# Varying a minibinder against a winged helix-turn-helix protein

The target is a winged helix-turn-helix domain-containing protein from Mycobacteriales.

Target sequence: MTTVESRTAQHRLQQAAARRRIDTLELNREIYRASRNRHLTHRQISAVVADMSTTTIQRILSRFAADPTLLEVTPAEVIDKRAAGLIDDAAMMDTLLAWNYEFGAVEYVDGVATDAYTSRDWDDIEQAYYCDRLSDDEFARLVERHRSDLEKAAGA

Starting binder sequence: ELSLKEKIFLNFIRRSAKIMKKHPDEDDDIPYGPKSDGHYIYVTYDELKRMYDKARRKLEKARRQ

A model of the two together, with the target as the first chain:
Amino acid sequence: MTTVESRTAQHRLQQAAARRRIDTLELNREIYRASRNRHLTHRQISAVVADMSTTTIQRILSRFAADPTLLEVTPAEVIDKRAAGLIDDAAMMDTLLAWNYEFGAVEYVDGVATDAYTSRDWDDIEQAYYCDRLSDDEFARLVERHRSDLEKAAGA
Amino acid sequence: ELSLKEKIFLNFIRRSAKIMKKHPDEDDDIPYGPKSDGHYIYVTYDELKRMYDKARRKLEKARRQ
Repeated sequence: MTTVESRTAQHRLQQAAARRRIDTLELNREIYRASRNRHLTHRQISAVVADMSTTTIQRILSRFAADPTLLEVTPAEVIDKRAAGLIDDAAMMDTLLAWNYEFGAVEYVDGVATDAYTSRDWDDIEQAYYCDRLSDDEFARLVERHRSDLEKAAGA
Repeated sequence: ELSLKEKIFLNFIRRSAKIMKKHPDEDDDIPYGPKSDGHYIYVTYDELKRMYDKARRKLEKARRQ
């Protein structure tokens, strides 16, 4: 196998994995809506989906109930949509450059920094970069566009 | 003194090192992407380790320039 063939295989695998994550997330959102808005029981949902047990349905519903922001689009989701081929590079970058990020912070107890860290949506950009889902150029453009906010966050 | 990129990489390096030290159970499969509890752990330990290693390489490259 040549280096080109290896990179092509890796890209196809990355695309398929991203598609799976997006499809799973969208299915889980529909499961949550079916339960909350249409009052389907766990058994009814399990029967329709066919390959999920009622235990799996319960776990999904509990996760979404604990964190309803899972219903909202995130920078990580936008990056996955590009990786899945659902949006192109330009559409992804337009969205990410215009995003109003919040920046993570270390938690303090009685004035002392703890090991706890409150994650925010800018962390999706960093994680994507460190996982090779954003190129060096894409990351550099995002850092430069948000330089003022990042300097405050990095210096704080 | 430190460039913005250097600060970003260093902050991630410090944070991920603390997480890896705090969570020695390397077999947990942490769902990718949720921000549910304020902790940075939403990838596997091996994925976090790879991100850590990449951030260290990026920091070293930035310091040489």

Every structure and binding outcome described here is computed, not measured.

1. Lys5 to Ala in the binder's first helix and Ala55 to Gly in its second leave predicted binding about the same. Lys5 only grazes target Ala140, so there is little to lose, while Gly55 gives up most of alanine's contact with target Tyr130. The binder shifts, and new contacts, including a hydrogen bond from its His39 to target Arg63, may compensate. The parent sequence, meaning the best design so far, remains the starting one.

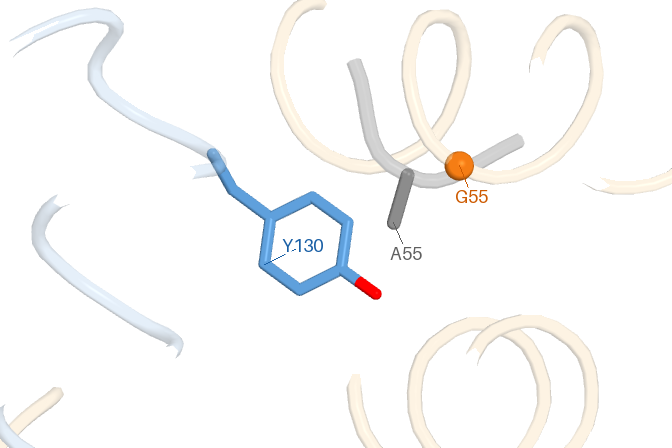
Ala55 to Gly beside target Tyr130, with the old side chain gray, the new residue orange and the target blue. Each close-up shows one of several predicted models, with close polar atoms joined by dashes; some don't hold up in repeat predictions, and the text doesn't count them.

2. Lys5 to Met with Lys58 to Thr is predicted to impair binding severely. From the second helix, Lys58 lies against target Tyr129, hydrogen-bonds to it and pairs with target Asp136. Short, neutral threonine hardly reaches the tyrosine. Met5 finds target Phe139 in a shifted pose, apparently too little to make up the loss.

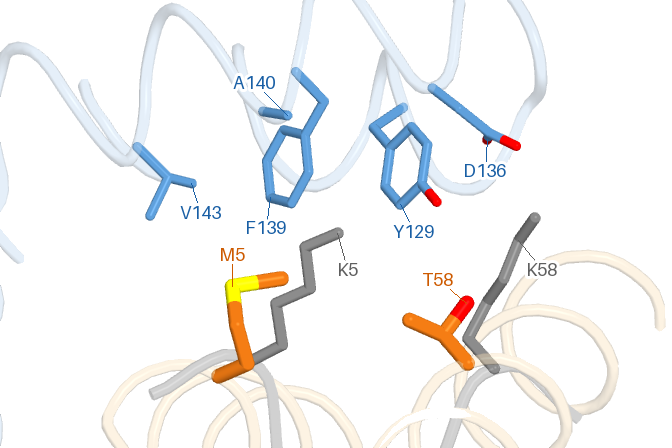
Lys58 to Thr and Lys5 to Met, with target Tyr129, Asp136 and Phe139.

3. With Arg15 to Tyr in the first helix and His39 to Asp in a loop, the variant comes out far behind in the prediction. Arg15 rests on target Tyr117 and forms a salt bridge with target Glu126; tyrosine keeps neither contact as the binder moves. Position 39 has no stable contact before or after, making the arginine swap the likelier cause.

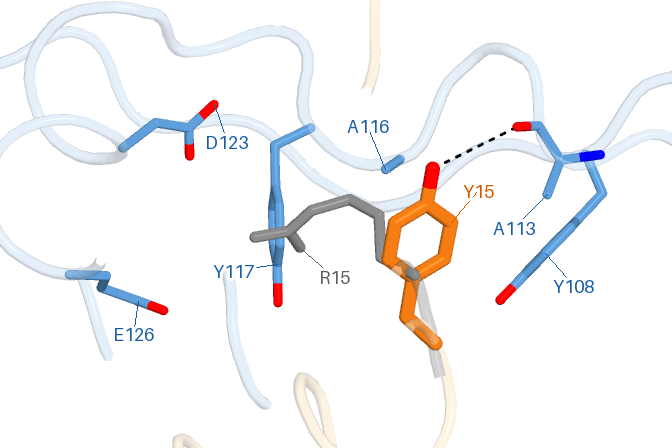
Arg15 to Tyr among target Ala116, Tyr117 and Glu126.

4. Asn11 to Val and Arg15 to Met, both in the first helix, are together expected to reduce affinity. Methionine preserves the contact with target Tyr117 but has no charge to offer target Glu126. Val11 drops a glancing contact with target Ala154, and binder Lys54 loses its hydrogen bond to the target backbone. The missing polar interactions plausibly account for the decline.

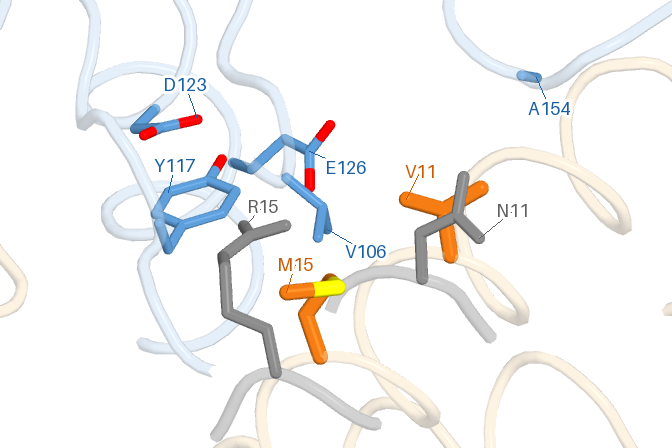
Arg15 to Met and Asn11 to Val, with target Tyr117, Glu126 and Ala154.

5. After Leu4 to Ile and Ala55 to Arg, the modelled interface deteriorates sharply. In the parent sequence, Leu4 nestles among target Val143, Arg147, Leu150 and Glu151, and Ala55 sits against target Tyr130. The variant cannot be placed reliably, so one can only suspect that isoleucine's different branching or arginine's bulk spoils a close fit.

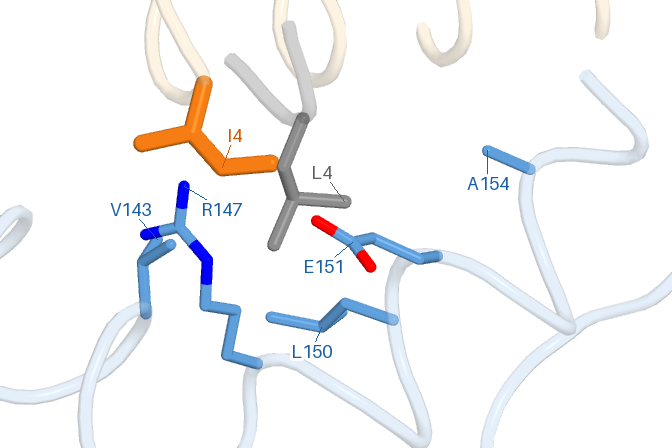
Leu4 to Ile amid target Val143, Arg147, Leu150 and Glu151.

6. The variant carrying Phe12 to Asn and Ala55 to Ile is predicted to bind much more weakly. Both original residues contact target Tyr130, one from each binder helix. Removing an aromatic ring from one side while adding bulk on the other could disrupt that site, though no trustworthy pose emerges to confirm it.

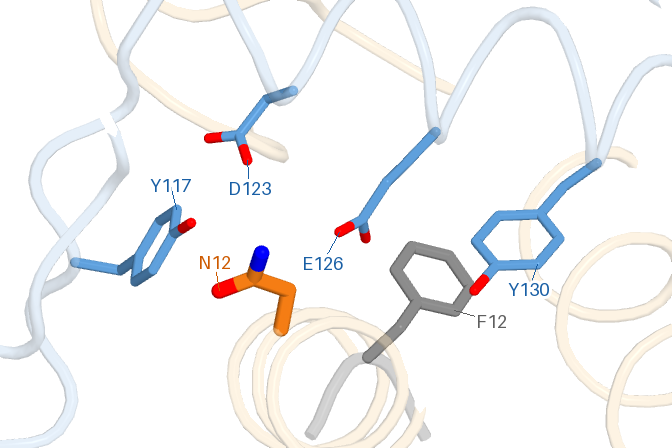
Phe12 to Asn, superimposed on the earlier design's pose, near target Glu126 and Tyr130.

7. Pairing Arg15 to Tyr with the loop swap Lys35 to Gln is expected to reduce affinity greatly. This time Tyr15 does lie against target Tyr117, but the salt bridge to target Glu126 is again absent and the pose changes. Gln35 gives up only faint contacts with target Asp67 and Ser119, so suspicion returns to position 15.

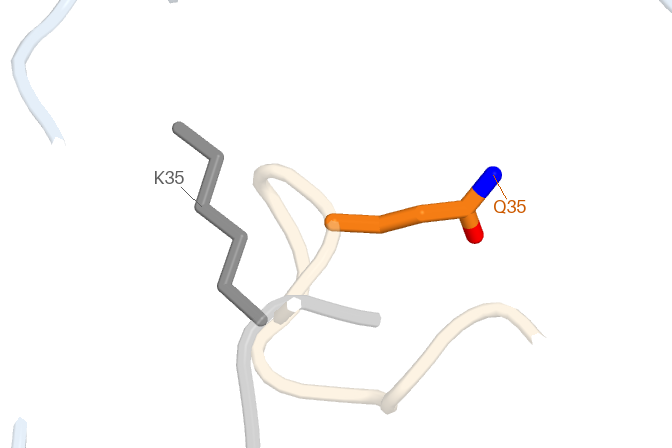
Lys35 to Gln, with the old binder laid onto the new pose and no target residue near enough to draw.

8. Phe12 to Tyr with Tyr32 to His falls far behind in the prediction. The first swap adds a hydroxyl to the ring that meets target Tyr130; the second shrinks a loop residue resting on target Gln127. Burying that hydroxyl could be costly, but the binder's placement is too uncertain to tell which swap matters.

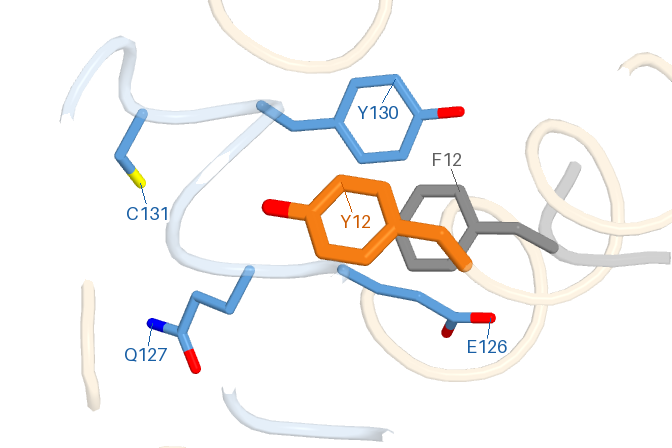
Phe12 to Tyr near target Glu126, Gln127, Tyr130 and Cys131.

9. Lys7 to Arg in the first helix, with Ile41 to Asn in a loop, is predicted to improve binding. Lys7 simply leans on target Ala154. In an adjusted pose, Arg7 forms a salt bridge with target Glu151 and a hydrogen bond to the backbone of target Gly155. Its broad guanidinium group can serve several partners and probably explains the gain, since position 41 has no persistent target contact. Both swaps enter the parent sequence.

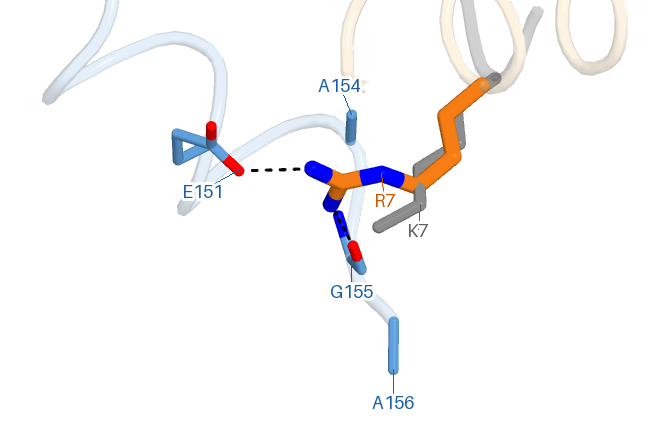
Lys7 to Arg beside target Glu151, Ala154 and Gly155.

10. On this new parent sequence, Asn11 to Thr and Arg15 to Tyr make the modelled interface deteriorate badly. Asn11 here hydrogen-bonds to the backbone of target Ala154, a link the shorter threonine loses as the binder shifts. Position 15 contacts target Tyr117 with either side chain, and this parent sequence lacks the bridge to target Glu126, so losing that bridge cannot explain every Tyr15 result.

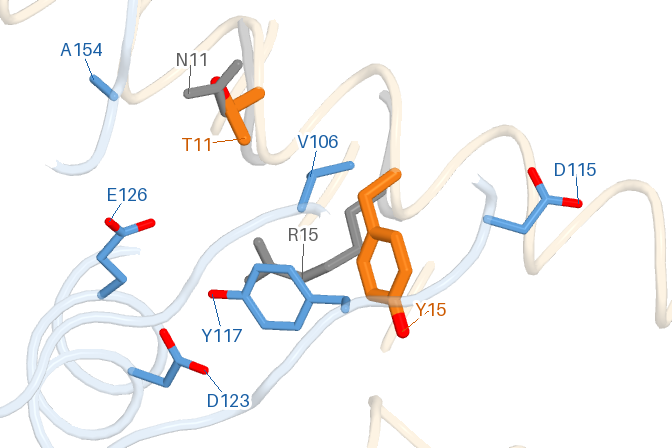
Arg15 to Tyr and Asn11 to Thr, with target Tyr117, Glu126 and Ala154.

11. Asn11 to Ile together with Met51 to Phe is predicted to impair binding heavily. Isoleucine cannot reproduce asparagine's side-chain hydrogen bond. Met51, in the second helix, fits against target Gln127, Tyr130 and Cys131, where a rigid ring may be harder to accommodate than a flexible chain. Without a dependable pose, both explanations remain tentative.

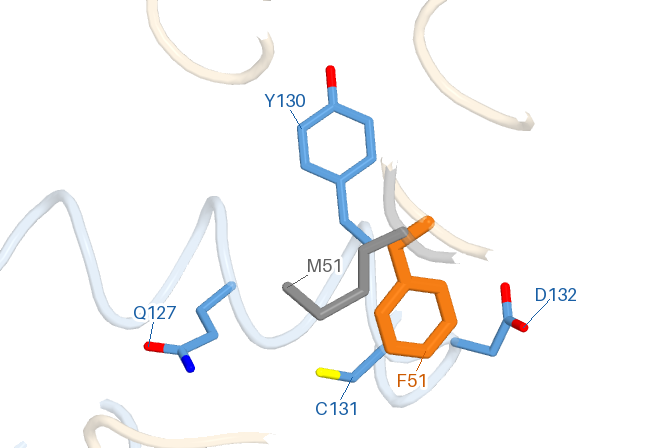
Met51 to Phe near target Gln127, Tyr130 and Cys131.

12. With Phe9 to Val in the first helix and Gly33 to Gln in a loop, the design is predicted to bind more weakly. Phe9 spans target Tyr129, Tyr130 and Phe139, whereas valine reaches only Tyr130. In the altered pose, Gln33 meets target Tyr117 and hydrogen-bonds to target Ser119. These gains apparently cannot offset losing the ring, or perhaps glycine's flexibility.

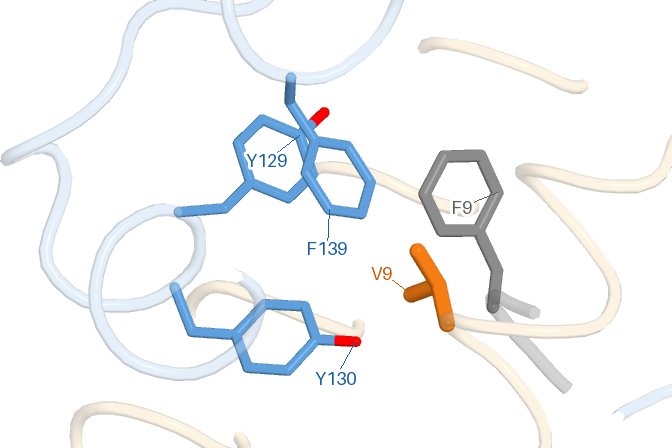
Phe9 to Val facing target Tyr129, Tyr130 and Phe139.

13. Phe9 to Tyr and Lys35 to Leu come out roughly level in the prediction. Of the three target aromatics, Tyr9 retains only Tyr130, while position 35 stays marginal. Binder Arg15 regains its salt bridge with target Glu126, which may balance the reduced packing. Neither swap is kept.

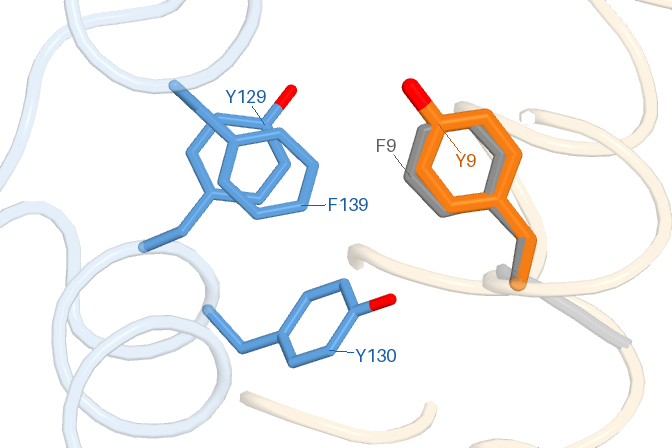
Phe9 to Tyr alongside target Tyr129, Tyr130 and Phe139.

14. Lys5 to Glu, with Asp29 to Ile in a strand, is expected to enhance affinity. Lys5 has no steady partner, but reversing its charge creates a salt bridge with target Arg147. Elsewhere, binder Arg15 pairs with target Glu126, and binder Lys35 and His39 hydrogen-bond to the target backbone at Thr69 and Arg21, respectively. The Glu5 bridge is the most direct explanation, although Ile29, which stays off the target, might help indirectly. The parent sequence takes both swaps.

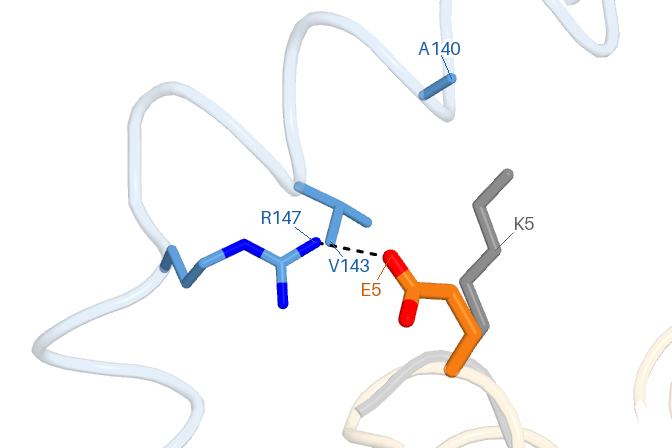
Lys5 to Glu near target Ala140, Val143 and Arg147.

15. Leu4 to Asn and Lys18 to Arg, both in the first helix, put the variant far behind in the prediction. Polar Asn4 only skims the patch leucine covers, and the neighbouring salt bridges from binder Glu5 and Arg7 disappear. Position 18 remains peripheral, near target Asp115. This suggests that Leu4 seats the helix so its charged neighbours can reach their partners.

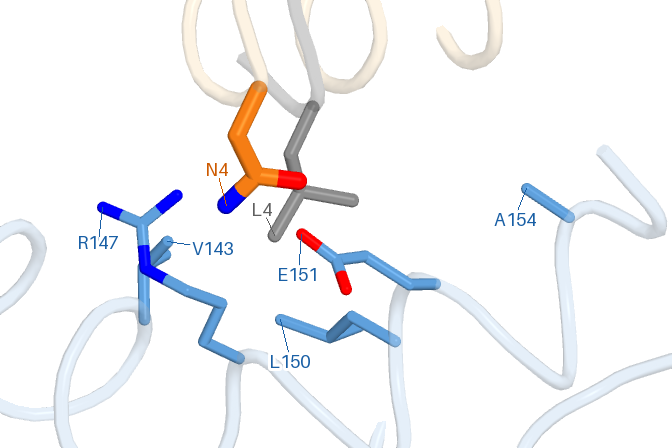
Leu4 to Asn among target Val143, Arg147, Leu150 and Glu151.

16. For Asn11 to Trp with Lys54 to Arg, the prediction is much weaker binding. Trp11 finds no lasting contact despite its size. In the second helix, Arg54 keeps the salt bridge to target Asp132, but its hydrogen bond moves along the target backbone from Tyr129 to Tyr130. Binder Arg15 and Lys35 also lose their polar links, so the cost may be spread across the interface.

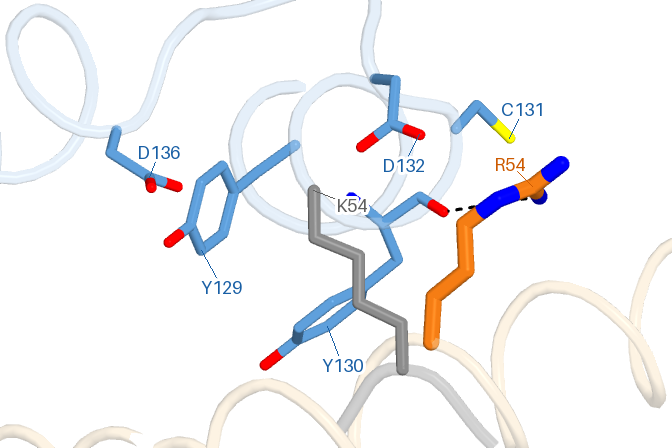
Lys54 to Arg beside target Tyr129, Tyr130 and Asp132.

17. Combining Asn11 to Ile with Phe12 to Ser is expected to reduce affinity steeply. Ile11 rests on target Ala154 and Ser12 still touches target Tyr130, so the immediate contacts explain little. Serine does offer far less nonpolar surface than phenylalanine, and lost polar links at binder Arg7 and Arg15 suggest a less securely seated helix.

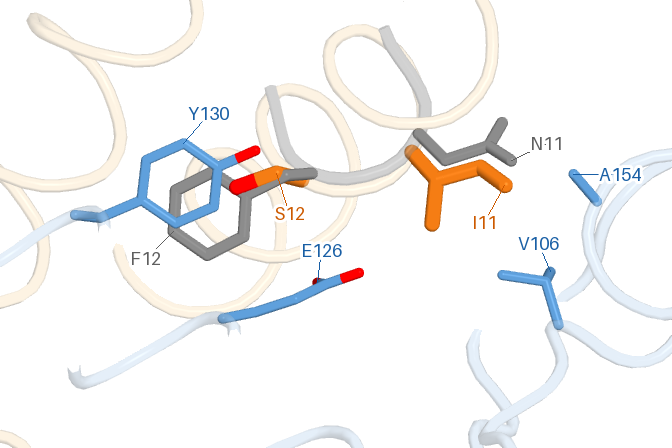
Asn11 to Ile and Phe12 to Ser, with target Tyr130 and Ala154.

18. With Leu4 to Ala and Arg7 to Ser, the modelled interface deteriorates greatly. Ala4 still meets target Arg147 and Glu151 but falls short of Leu150. Ser7 loses both the salt bridge to target Glu151 and the hydrogen bond to target Gly155. Binder Ile8 and Phe9 pick up extra packing, seemingly not enough to replace the two longer side chains.

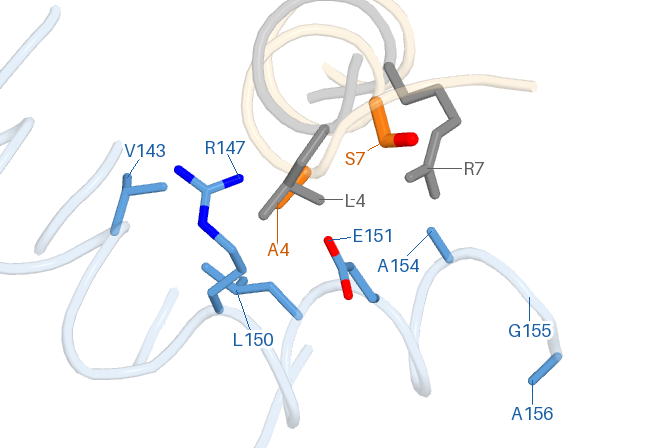
Leu4 to Ala and Arg7 to Ser, with target Arg147, Leu150, Glu151 and Gly155.

19. Phe9 to Val plus Phe12 to Leu is predicted to impair binding severely. Both original rings press on target Tyr130. Leu12 maintains contact, but Val9 scarcely reaches it, and binder Arg7 and Lys35 lose their hydrogen bonds to the target backbone. Hydrophobicity alone appears insufficient here; ring size and shape probably matter too.

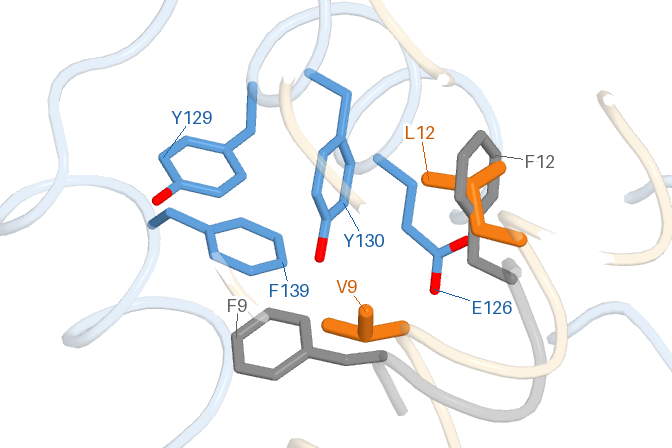
Phe9 to Val and Phe12 to Leu, with target Tyr129, Tyr130 and Phe139.

The best design is variant 14, carrying Lys5 to Glu, Lys7 to Arg, Asp29 to Ile and Ile41 to Asn. It comes out far ahead of the starting binder in the prediction, and its interface is modelled with confidence.

Final sequence: ELSLEERIFLNFIRRSAKIMKKHPDEDDIIPYGPKSDGHYNYVTYDELKRMYDKARRKLEKARRQ

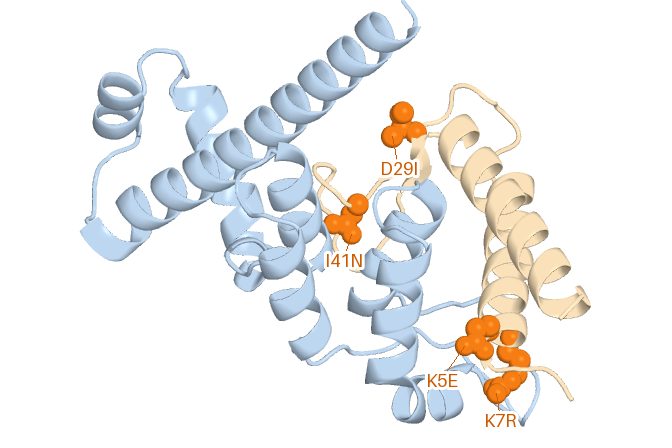
The final complex, with the target pale blue, the binder pale orange and side chains that differ from the start as orange spheres.

Because the swaps come in pairs, preferences at single positions are inferences. The predictions favor surrounding target Tyr130 with nonpolar binder residues: Phe12, an aromatic ring at position 9, flexible Met51 and a small residue at 55. They also favor leucine at binder position 4, against target Arg147, Leu150 and Glu151.

Around these patches, the preferred design matches charges: binder Glu5 with target Arg147, and binder Arg7, Arg15, Lys54 and Lys58 with target Glu151, Glu126, Asp132 and Asp136, respectively. The binder's loop extends the interface through hydrogen bonds from Lys35, His39 and Tyr40, the last reaching target Asp80. Binder Asn11 also seems worth keeping, since every variant replacing it falls behind.

On the binder, the predictions argue against replacing Leu4 or Phe12 even with close relatives, shortening the basic residues at 7 and 58, and putting valine at 9, tyrosine at 15, a ring at 51 or a bulky side chain at 55.